Designing a minibinder for an AraC-type DNA-binding protein

The target is an AraC-type DNA-binding protein from Cohnella: MTIRYFNILMNHLEKMQFEVAAASFEEHAGVEEGRLEVYDCNRALLVTGGSGLLHMDDRSFSMGAGTFSFLLAGNAHWIEPSPGETLSYWWCHFRASYADRALYQAIGMPEHVRIPDPSEAIAMFARIRGSLLSQQPSARLRIKTSFMELIGIYIDYFIADSARQASLSPEFEKLETVLSYVDEHLADTITVEHLAGLIYLHPNYFIVFFKGLMGCSPIQYVNQRRLEVARTLLADPSCNVSDAAARIGMKIYYFSRMFKAYTGLTPSRYKKLVLGLGAGGAKEDEGGAESQKKGGPEA

We start from this minibinder: GAEEAQERNIRALERLFENPGDPDLLAEFQRTLEEFAAAAEADPGPRRGEYMPSVFIAMLALEFYLLFHN

Modelled complex:
């Protein structure tokens, strides 16, 4: 049942609509000045340094570097730095519509997660602020993608929380076993029978289990994963098309066909495009059409 | 018991996410979650360990619903 809950949540999160109103970085010195404030928008809050308390309506919790919280609009809160310390944090304001907030607080209050290395989350907050100030045509898209990355980070650390990890279903462990095996054996033959055997399931039940969690069949996942890895490899100047095909366990002719179906481009054209970097760089002239090696090893 | 409470809660979640912004469906999901969490905590031993992961994911779903919908 845990898997079914998670799949319902993930399918919904992929379709979310939201607007980011503001983002900034703040530093508060440790003084006893503080008052409960109510905001008319939701807040995402990432502590980067110092220590303190986050006070909410009827409770408080400790904050330190890497504490990442979501705060509901309409809920009173205030941030109290520890005496003699400066508490530093990123915040982001974003909007959703509400019904009666008092009813919605009965069970599950906004949670927090601890991120031991928050550098990626910090970069996303900085990108949101930079994009809010930007006049680039893509700025609205960059705000959305950066905020979606923050949600993904939050979910990953929520699940990884050691207290919750002890309670999480063996079903997530089984899934992780399968996904890890696929990534470690991309160059090898991968069958549904073998994947099912890793977690002691019948192949037919495994297909239903996997599709329920991942939204696609096991074979579709393996193919997608191989082609995603190949796309990354082709962005490396030292990895030619033959090397990429070998590393994902595909013969060159199958690789070219599958990659074109997946990306719309042949591997050679994709590599040329990515390494050519459009019109902006001194290295956009790729002599690479002639210097790309296609004569690598063949299986 | 907890199994029946879990089934009511996941159906309430499905209905809520099919019709986002309905305050009656949200209230139903919250109520069934309270009932499920209470039934899961009252079920000692191995069965508690079976239900609590679902309770945590349902709480996460509620948090994100409250942040983004209604």
């Amino acid at each position: 049942m845990t898997i079914r809950y998670f799949n319902i949540l993930m399918n919904h999160l992929e379709k979310m609509q939201f607007e980011v109103a503001a983002a900034s970085f703040e530093e508060h010195a440790g003084v006893e000045e503080g008052r409960l404030e109510v905001y008319d928008c939701n807040r995402a809050l990432l502590v980067t340094g110092g220590s303190g308390l986050l006070h909410m309506d009827d409770r408080s919790f400790s904050m330190g570097a890497g504490t990442f919280s979501f705060l509901l609009a309409g809920n009173a809160h205030w941030i109290e730095p520890s005496p003699g310390e400066t508490l530093s944090y990123w915040w982001c304001h974003f909007r959703a519509s509400y019904a009666d907030r008092a009813l919605y607080q009965a069970i599950g209050m906004p949670e927090h997660v601890r991120i031991p290395d928050p550098s990626e989350a910090i970069a996303m907050f900085a990108r949101i602020r930079g994009s809010l100030l930007s006049q680039q045509p893509s700025a609205r898209l960059r705000i959305k993608t950066s905020f979606m990355e923050l949600i993904g980070i939050y979910i990953d650390y929520f699940i990884a929380d050691s207290a919750r990890q002890a309670s999480l279903s063996p079903e997530f462990e089984k899934l992780e076993t399968v996904l890890s095996y696929v990534d470690e054996h991309l160059a090898d033959t991968i069958t549904v029978e073998h994947l099912a055997g890793l977690i002691y399931l019948h192949p037919n039940y495994f297909i239903v289990f996997f599709k329920g969690l991942m939204g696609c069949s096991p074979i579709q996942y393996v193919n997608q994963r191989r082609l995603e890895v190949a796309r990354t490899l082709l962005a490396d100047p030292s990895c030619n098309v033959s090397d990429a095909a070998a590393r994902i366990g595909m013969k060159i002719y199958y690789f070219s066909r599958m990659f074109k179906a997946y990306t719309g481009l042949t591997p050679s054209r994709y590599k040329k495009l990515v390494l050519g970097l459009g019109a902006g760089g001194a290295k956009e002239d790729e002599g690479g059409a002639e210097s790309q090696k296609k004569g690598g090893p063949e299986a | 018991g907890a199994e029946e409470a879990q089934e009511r809660n996941i159906r309430a979640l499905e209905r809520l996410f099919e019709n986002p912004g309905d305050p009656d469906l949200l209230a139903e999901f919250q109520r069934t979650l309270e009932e499920f969490a209470a039934a899961a905590e009252a079920d000692p031993g191995p069965r508690r360990g079976e239900y609590m992961p679902s309770v945590f994911i349902a709480m996460l779903a509620l948090e994100f619903y409250l942040l983004f919908h209604n």

Every structure and outcome here comes from computer prediction, not from an assay.

Design 1. We substitute Phe17 to Trp and Leu60 to Tyr. Phe17 touches the target's Ile8, Leu9 and His12, and Leu60 its Leu9, Tyr154, Ile155 and Phe158. The pair seems to diminish predicted affinity sharply. No reliable pose emerges, perhaps because these largely hydrophobic sites lack room for bigger side chains. The starting binder remains our working design.

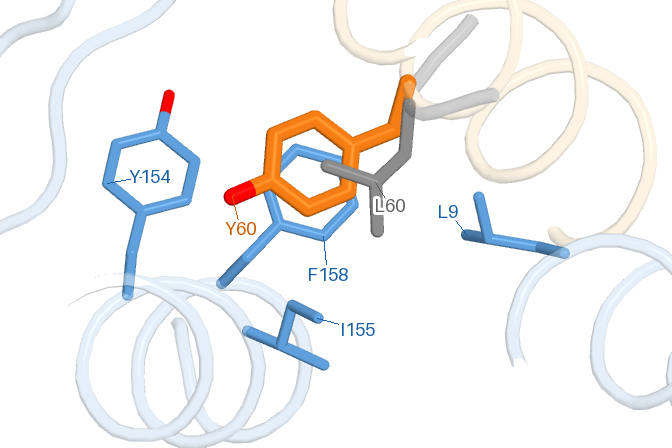
Leu60 to Tyr, overlaid on the earlier pose near Leu9, Tyr154, Ile155 and Phe158, with the old side chain gray, the new one orange and target residues blue. Dashes in these pictures mark polar contacts in a single prediction; the description keeps to bonds found in a majority of the models.

Design 2. Next come Ile10 to Tyr and Glu63 to Met. Ile10 lies against the target's Met1, Arg4, Tyr5 and Ile8, while Glu63 hydrogen-bonds to its Tyr154. With these substitutions the modelled complex strengthens, and we keep both. Tyr10 contacts Arg4 and Tyr5, and Met63 reaches the target's Phe70, Met109, Pro110 and Tyr154. That wider nonpolar contact may outweigh losing the hydrogen bond and the binder's Glu14 salt bridge to Arg4.

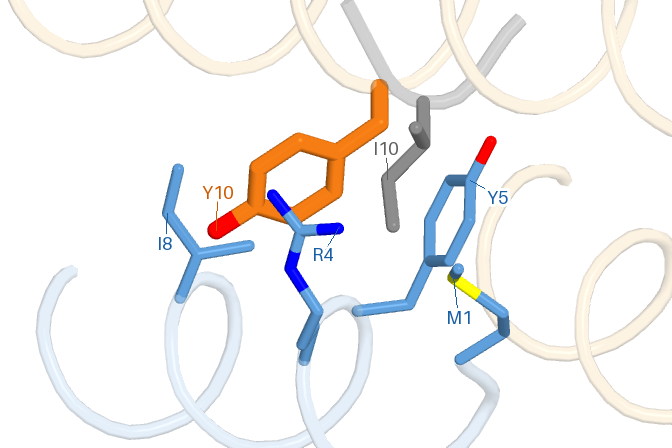
Ile10 to Tyr, with the target's Met1, Arg4, Tyr5 and Ile8.

Design 3. We try Ile57 to Thr and Phe68 to Ile. Ile57 touches the target's Tyr5, Phe6 and Ile159, and Phe68 nestles among its Met16, Phe18, Phe94, Phe147 and Ile151. This binder is a far weaker predicted hit than the working design. The model cannot place it confidently. Both substitutions remove hydrophobic surface, a plausible cause.

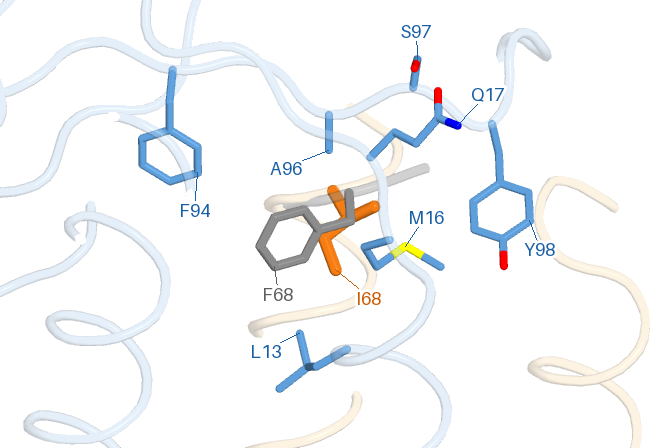
Phe68 to Ile, near the target's Leu13, Met16, Phe94 and Ser97.

Design 4. Now take Glu7 to Asp and Leu67 to Glu. Glu7 only grazes the target's Arg4; Leu67 sits against its Asn42, Phe70, Leu72 and Phe94. The variant is predicted to underperform the working design badly. Its pose is uncertain, but burying a carboxylate among those nonpolar residues would probably be costly.

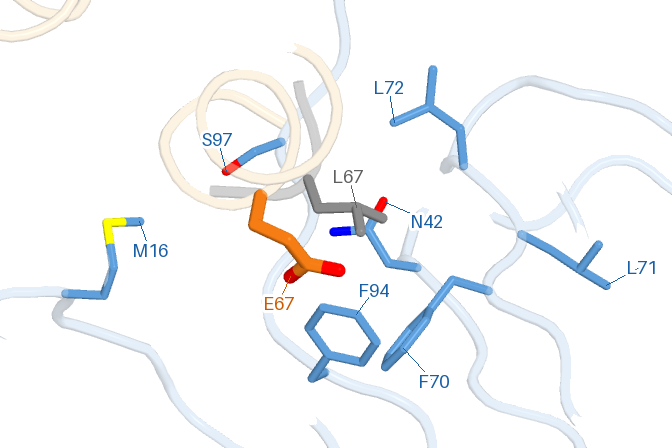
Leu67 to Glu, overlaid on the earlier pose near the target's Asn42, Phe70, Leu72 and Phe94.

Design 5. Here we have Gln6 to Glu and His69 to Asp. Gln6 contacts the target's Met1 and Tyr5, and His69 hydrogen-bonds to its His12 and touches Met16. This variant is predicted to bind more favorably and becomes the working design. Glu6 keeps the same partners, while Asp69 merely brushes the target's Ala96. These contacts do not explain the gain.

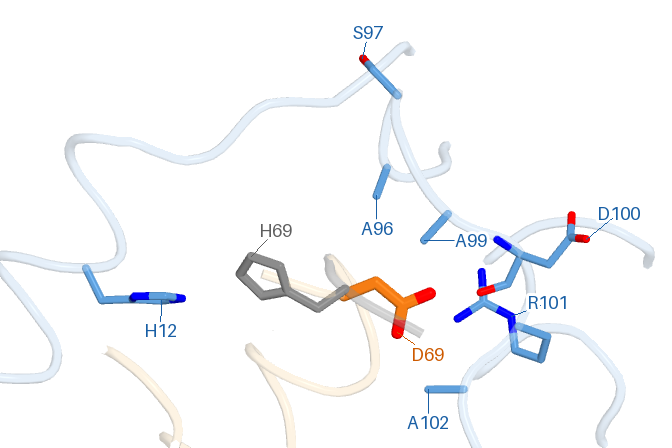
His69 to Asp, near the target's His12, Ala96 and Arg101.

Design 6. We substitute Pro53 to Leu and Met59 to Arg, both in the binder's third helix. Pro53 touches the target's Thr2, and Met59 its Gly108 and Pro110. The pair seems to enhance predicted affinity, so both stay. Leu53 adds the target's Ser162 and Phe172, Arg59 makes little contact, and the binder's Leu62 now meets the target's Ile107. Leucine's longer reach and better helix propensity may contribute.

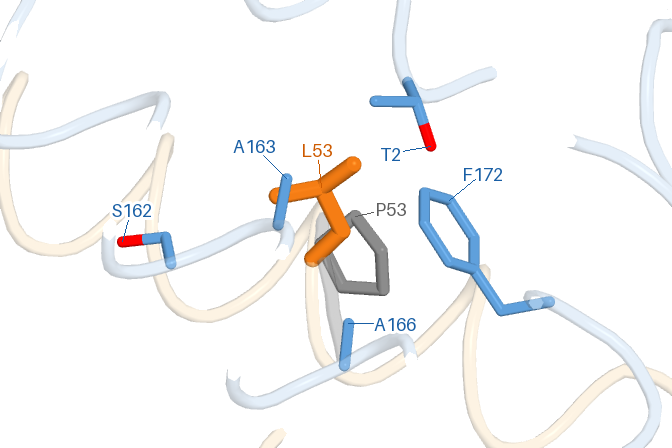
Pro53 to Leu, with the old binder overlaid on the new pose, near the target's Thr2, Ser162 and Phe172.

Design 7. Consider Phe64 to Leu and Phe68 to Trp. Phe64 rests on the target's Leu13, Ile151 and Ile155, and Phe68 occupies the aromatic pocket from design 3. Owing to this pair, the modelled complex weakens greatly. Leu64 shifts toward the target's Leu9 and Met16, and Trp68 keeps only Met16 of its five packing partners. The pocket may fit phenylalanine closely, although neither Ile68 nor Trp68 is tested alone.

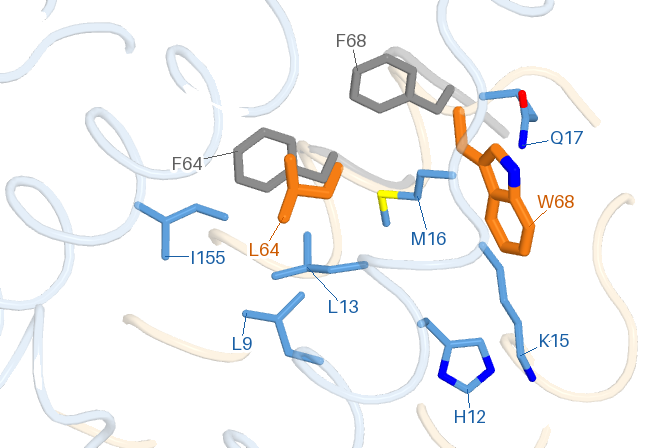
Phe64 to Leu and Phe68 to Trp, with the target's Leu9, Leu13, Met16 and Ile155.

Design 8. We turn to Glu50 to Ser and Ala58 to Ile. Glu50 makes a backbone hydrogen bond with the target's Thr2 and touches its Leu213; Ala58 abuts its Tyr5. The result is a much weaker predicted hit. Ser50 loses the bond, and although Ile58 still meets Tyr5, the binder's Glu14, Phe17 and Phe36 each lose a contact. The extra bulk may wedge the surfaces apart.

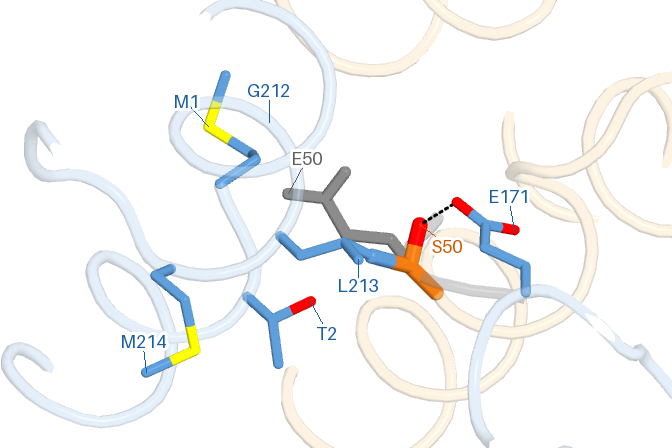
Glu50 to Ser, near the target's Met1, Thr2 and Leu213.

Design 9. The substitutions are Asn19 to Thr, Gln30 to Met and Leu66 to Val. Asn19, in a loop, has no lasting target contact. Gln30 touches the target's Leu103, and Leu66 its Leu72 and Tyr104. This binder is predicted to outperform the working design, and all three carry forward. Thr19 stays clear, Met30 keeps Leu103, and Val66 contacts the target's Leu72, Leu103 and Ile107. Nonpolar partners likely suit this aliphatic patch.

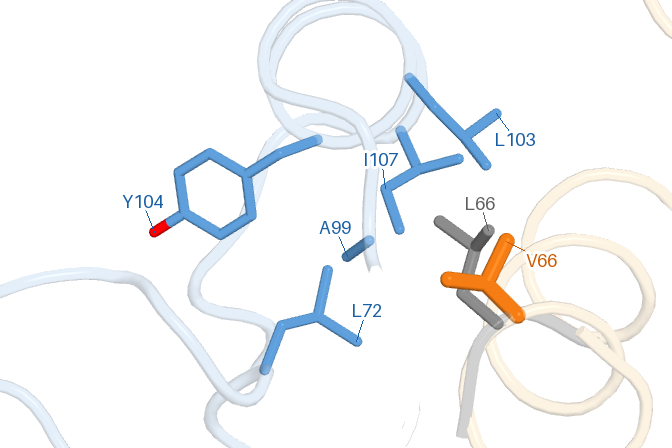
Leu66 to Val, with the target's Leu72, Leu103, Tyr104 and Ile107.

Design 10. We try Ile57 to Ala and Leu67 to Ser. Ile57 spans the target's Tyr5 and Ile159, and Leu67 lies against its Asn42, Phe70, Leu72 and Phe94. In the modelled complex, the variant is predicted to bind far less favorably. Ala57 trades Ile159 for Phe6. Ser67 retains a backbone hydrogen bond to Asn42 but packs against only Phe94. Both smaller side chains probably leave hydrophobic space unfilled.

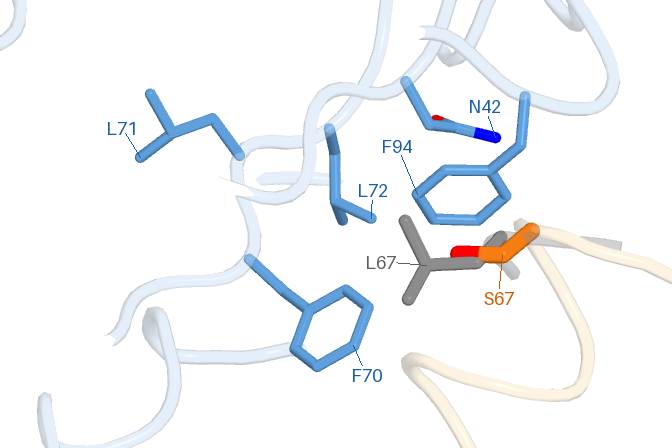
Leu67 to Ser, with the target's Asn42, Phe70, Leu72 and Phe94.

Design 11. Next are Met30 to Val, Gly49 to Ala and Phe56 to Arg. Met30 touches the target's Leu103, Gly49 skims its Ala166, and Phe56 covers its Phe158, Ser162 and Gln165. Together they seem to diminish predicted affinity. Val30 hardly reaches Leu103, and Ala49 stays peripheral. Arg56 loses Gln165 but gains a salt bridge to the target's Asp161 and a hydrogen bond to Ser162. These apparently cannot repay the lost packing.

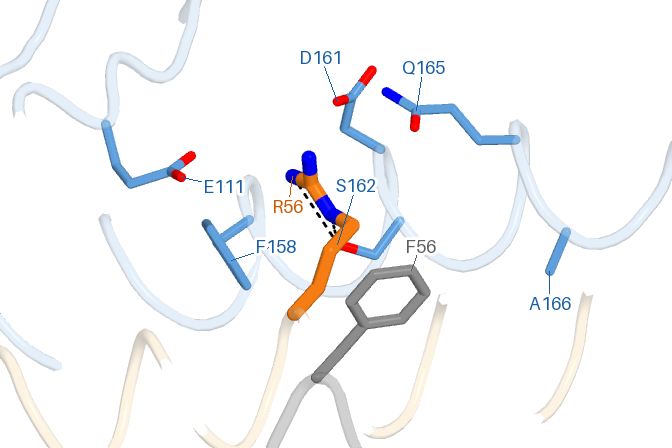
Phe56 to Arg, with the target's Phe158, Asp161, Ser162 and Gln165.

Design 12. Now take Tyr10 to Glu and Arg48 to Asp. In the working design, Tyr10 contacts the target's Met1, Arg4, Tyr5 and Ile8, while Arg48 has no consistent partner. With this pair, the modelled complex weakens markedly. Asp48 stays out of contact, and Glu10 forms a salt bridge with Arg4 but loses Met1 and Ile8. Broad packing may matter more here than charge pairing.

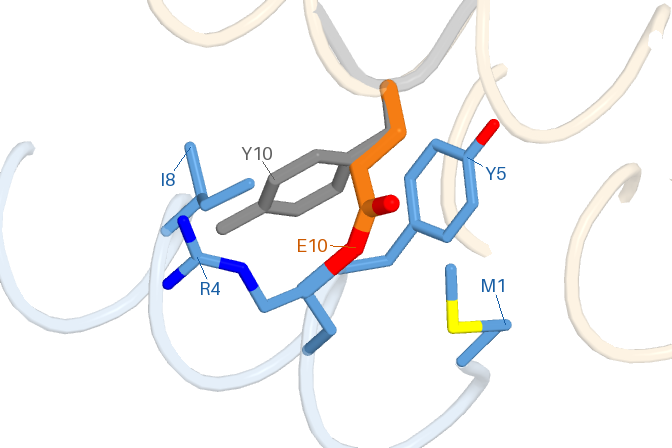
Tyr10 to Glu, with the old binder overlaid on the new pose, near the target's Met1, Arg4, Tyr5 and Ile8.

Design 13. We substitute Glu14 to Asp and Ile57 to Met. Glu14 touches the target's Ile8, and Ile57 its Tyr5 and Ile159. This binder is a weaker predicted hit than the working design. Both positions keep their partners, and Met57 adds the target's Phe6, though the binder's Tyr10 loses Met1. The contacts offer no clear explanation.

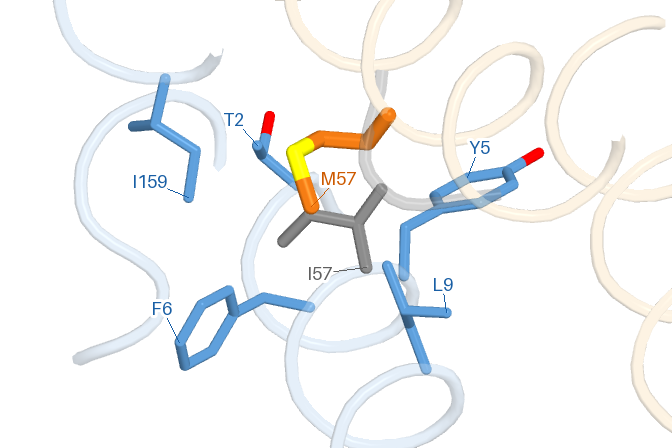
Ile57 to Met, with the target's Tyr5, Phe6 and Ile159.

Design 14. Here we have Tyr10 to His and Leu53 to Val. Tyr10 covers the start of the target's chain, and Leu53 touches its Thr2, Ser162 and Ala163. The variant is predicted to underperform by a wide margin. His10 hydrogen-bonds to the target's Arg4 but loses Met1, and Val53 reaches only Thr2. Again, a new polar bond seems a poor exchange for packing.

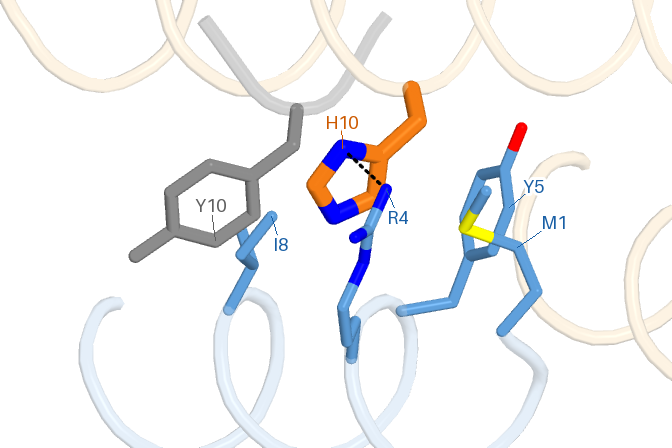
Tyr10 to His, with the target's Met1, Arg4, Tyr5 and Ile8.

Design 15. We try Leu13 to Asn, Ser54 to Asn and Asn70 to Gly. Leu13 lies on the target's Tyr5 and Ile8, Ser54 hydrogen-bonds to its Thr2, and Asn70 to its Tyr98 backbone. The variant is computed to bind less favorably than the working design. Asn54 keeps its bond and adds the target's Met1, but Asn13 loses Tyr5, and Gly70 loses the Tyr98 bond. Either loss could be responsible.

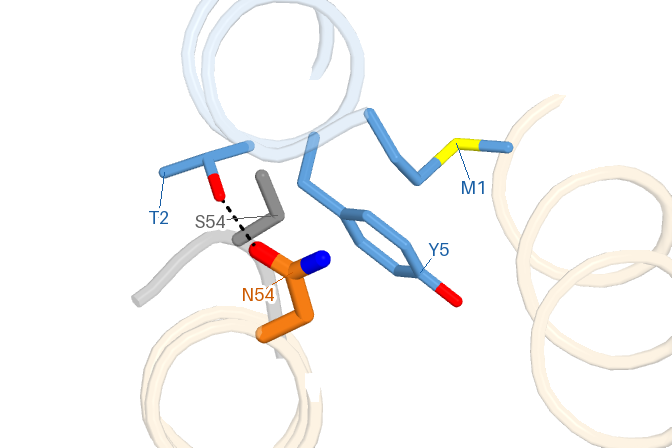
Ser54 to Asn, with the target's Met1, Thr2 and Tyr5.

Design 16. Consider Phe56 to Leu and Phe64 to Leu. Phe56 rests on the target's Phe158, Ser162 and Gln165, and Phe64 on its Leu13, Phe70, Ile151, Tyr154 and Ile155. The pair seems to diminish predicted affinity greatly. Leu56 keeps only Ser162, while Leu64 gains the target's Leu9 but loses Phe70, Ile151 and Tyr154. Leucine probably cannot replace the rings' broad contact with aromatic neighbors.

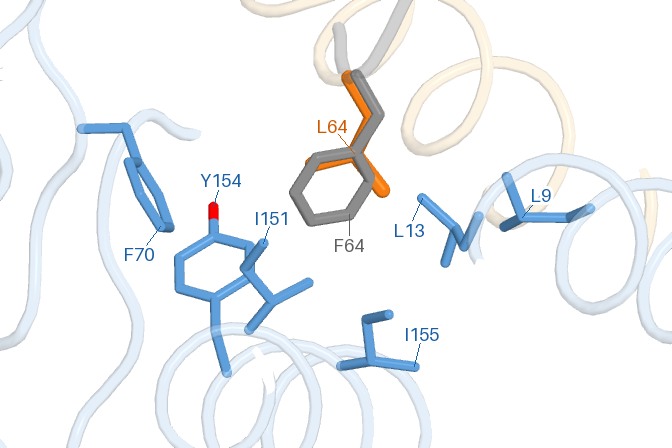
Phe64 to Leu, with the target's Leu9, Leu13, Phe70, Ile151, Tyr154 and Ile155.

Design 17. We substitute Glu14 to Ile and Phe56 to Tyr. Glu14 touches the target's Ile8, and Phe56 its Phe158, Ser162 and Gln165. Owing to these substitutions, the modelled complex weakens. Ile14 keeps Ile8, but the binder's Tyr10 loses both Met1 and Ile8. Tyr56, like arginine and leucine before it, loses Gln165. Disturbed packing at either site may be the cause.

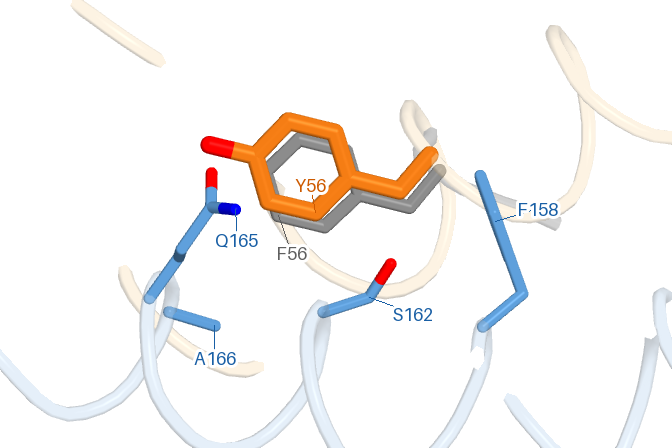
Phe56 to Tyr, with the target's Phe158, Ser162, Gln165 and Ala166.

The best overall is design 9, which also carries the substitutions from designs 2, 5 and 6. It is predicted to bind far better than the starting binder, with a confidently modelled interface: GAEEAEERNYRALERLFETPGDPDLLAEFMRTLEEFAAAAEADPGPRRGEYMLSVFIARLALMFYVLFDN

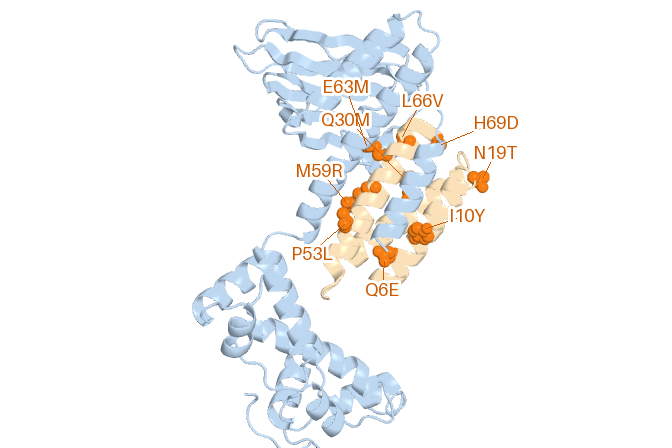
The final complex, with the target pale blue, the binder pale orange and side chains that differ from the start as orange spheres.

So what does this target want? The substitutions come in groups, so individual roles remain inferences, but the predictions favor a hydrophobic face on the binder's third helix. Phe68 fills the pocket around the target's Phe18, Phe94 and Phe147, Phe64 lies by its Ile151 and Tyr154, and Phe56 by its Phe158. Around these rings, medium-sized nonpolar side chains are favored: Leu53, Ile57, Leu60, Met63, Val66 and Leu67, with a small Ala58 against the target's Tyr5.

On the binder's first helix, the predictions favor Tyr10, Leu13 and Phe17 along the target's opening helix, and on the second, Met30 against its Leu103. Hydrogen bonds edge the final model, from the binder's Ser54, Asp69 and Asn70 to the target's Thr2, His12 and Tyr98, respectively. The predictions argue against resizing the buried phenylalanines, putting polar or charged residues at position 67, and giving up packing for a new salt bridge or hydrogen bond.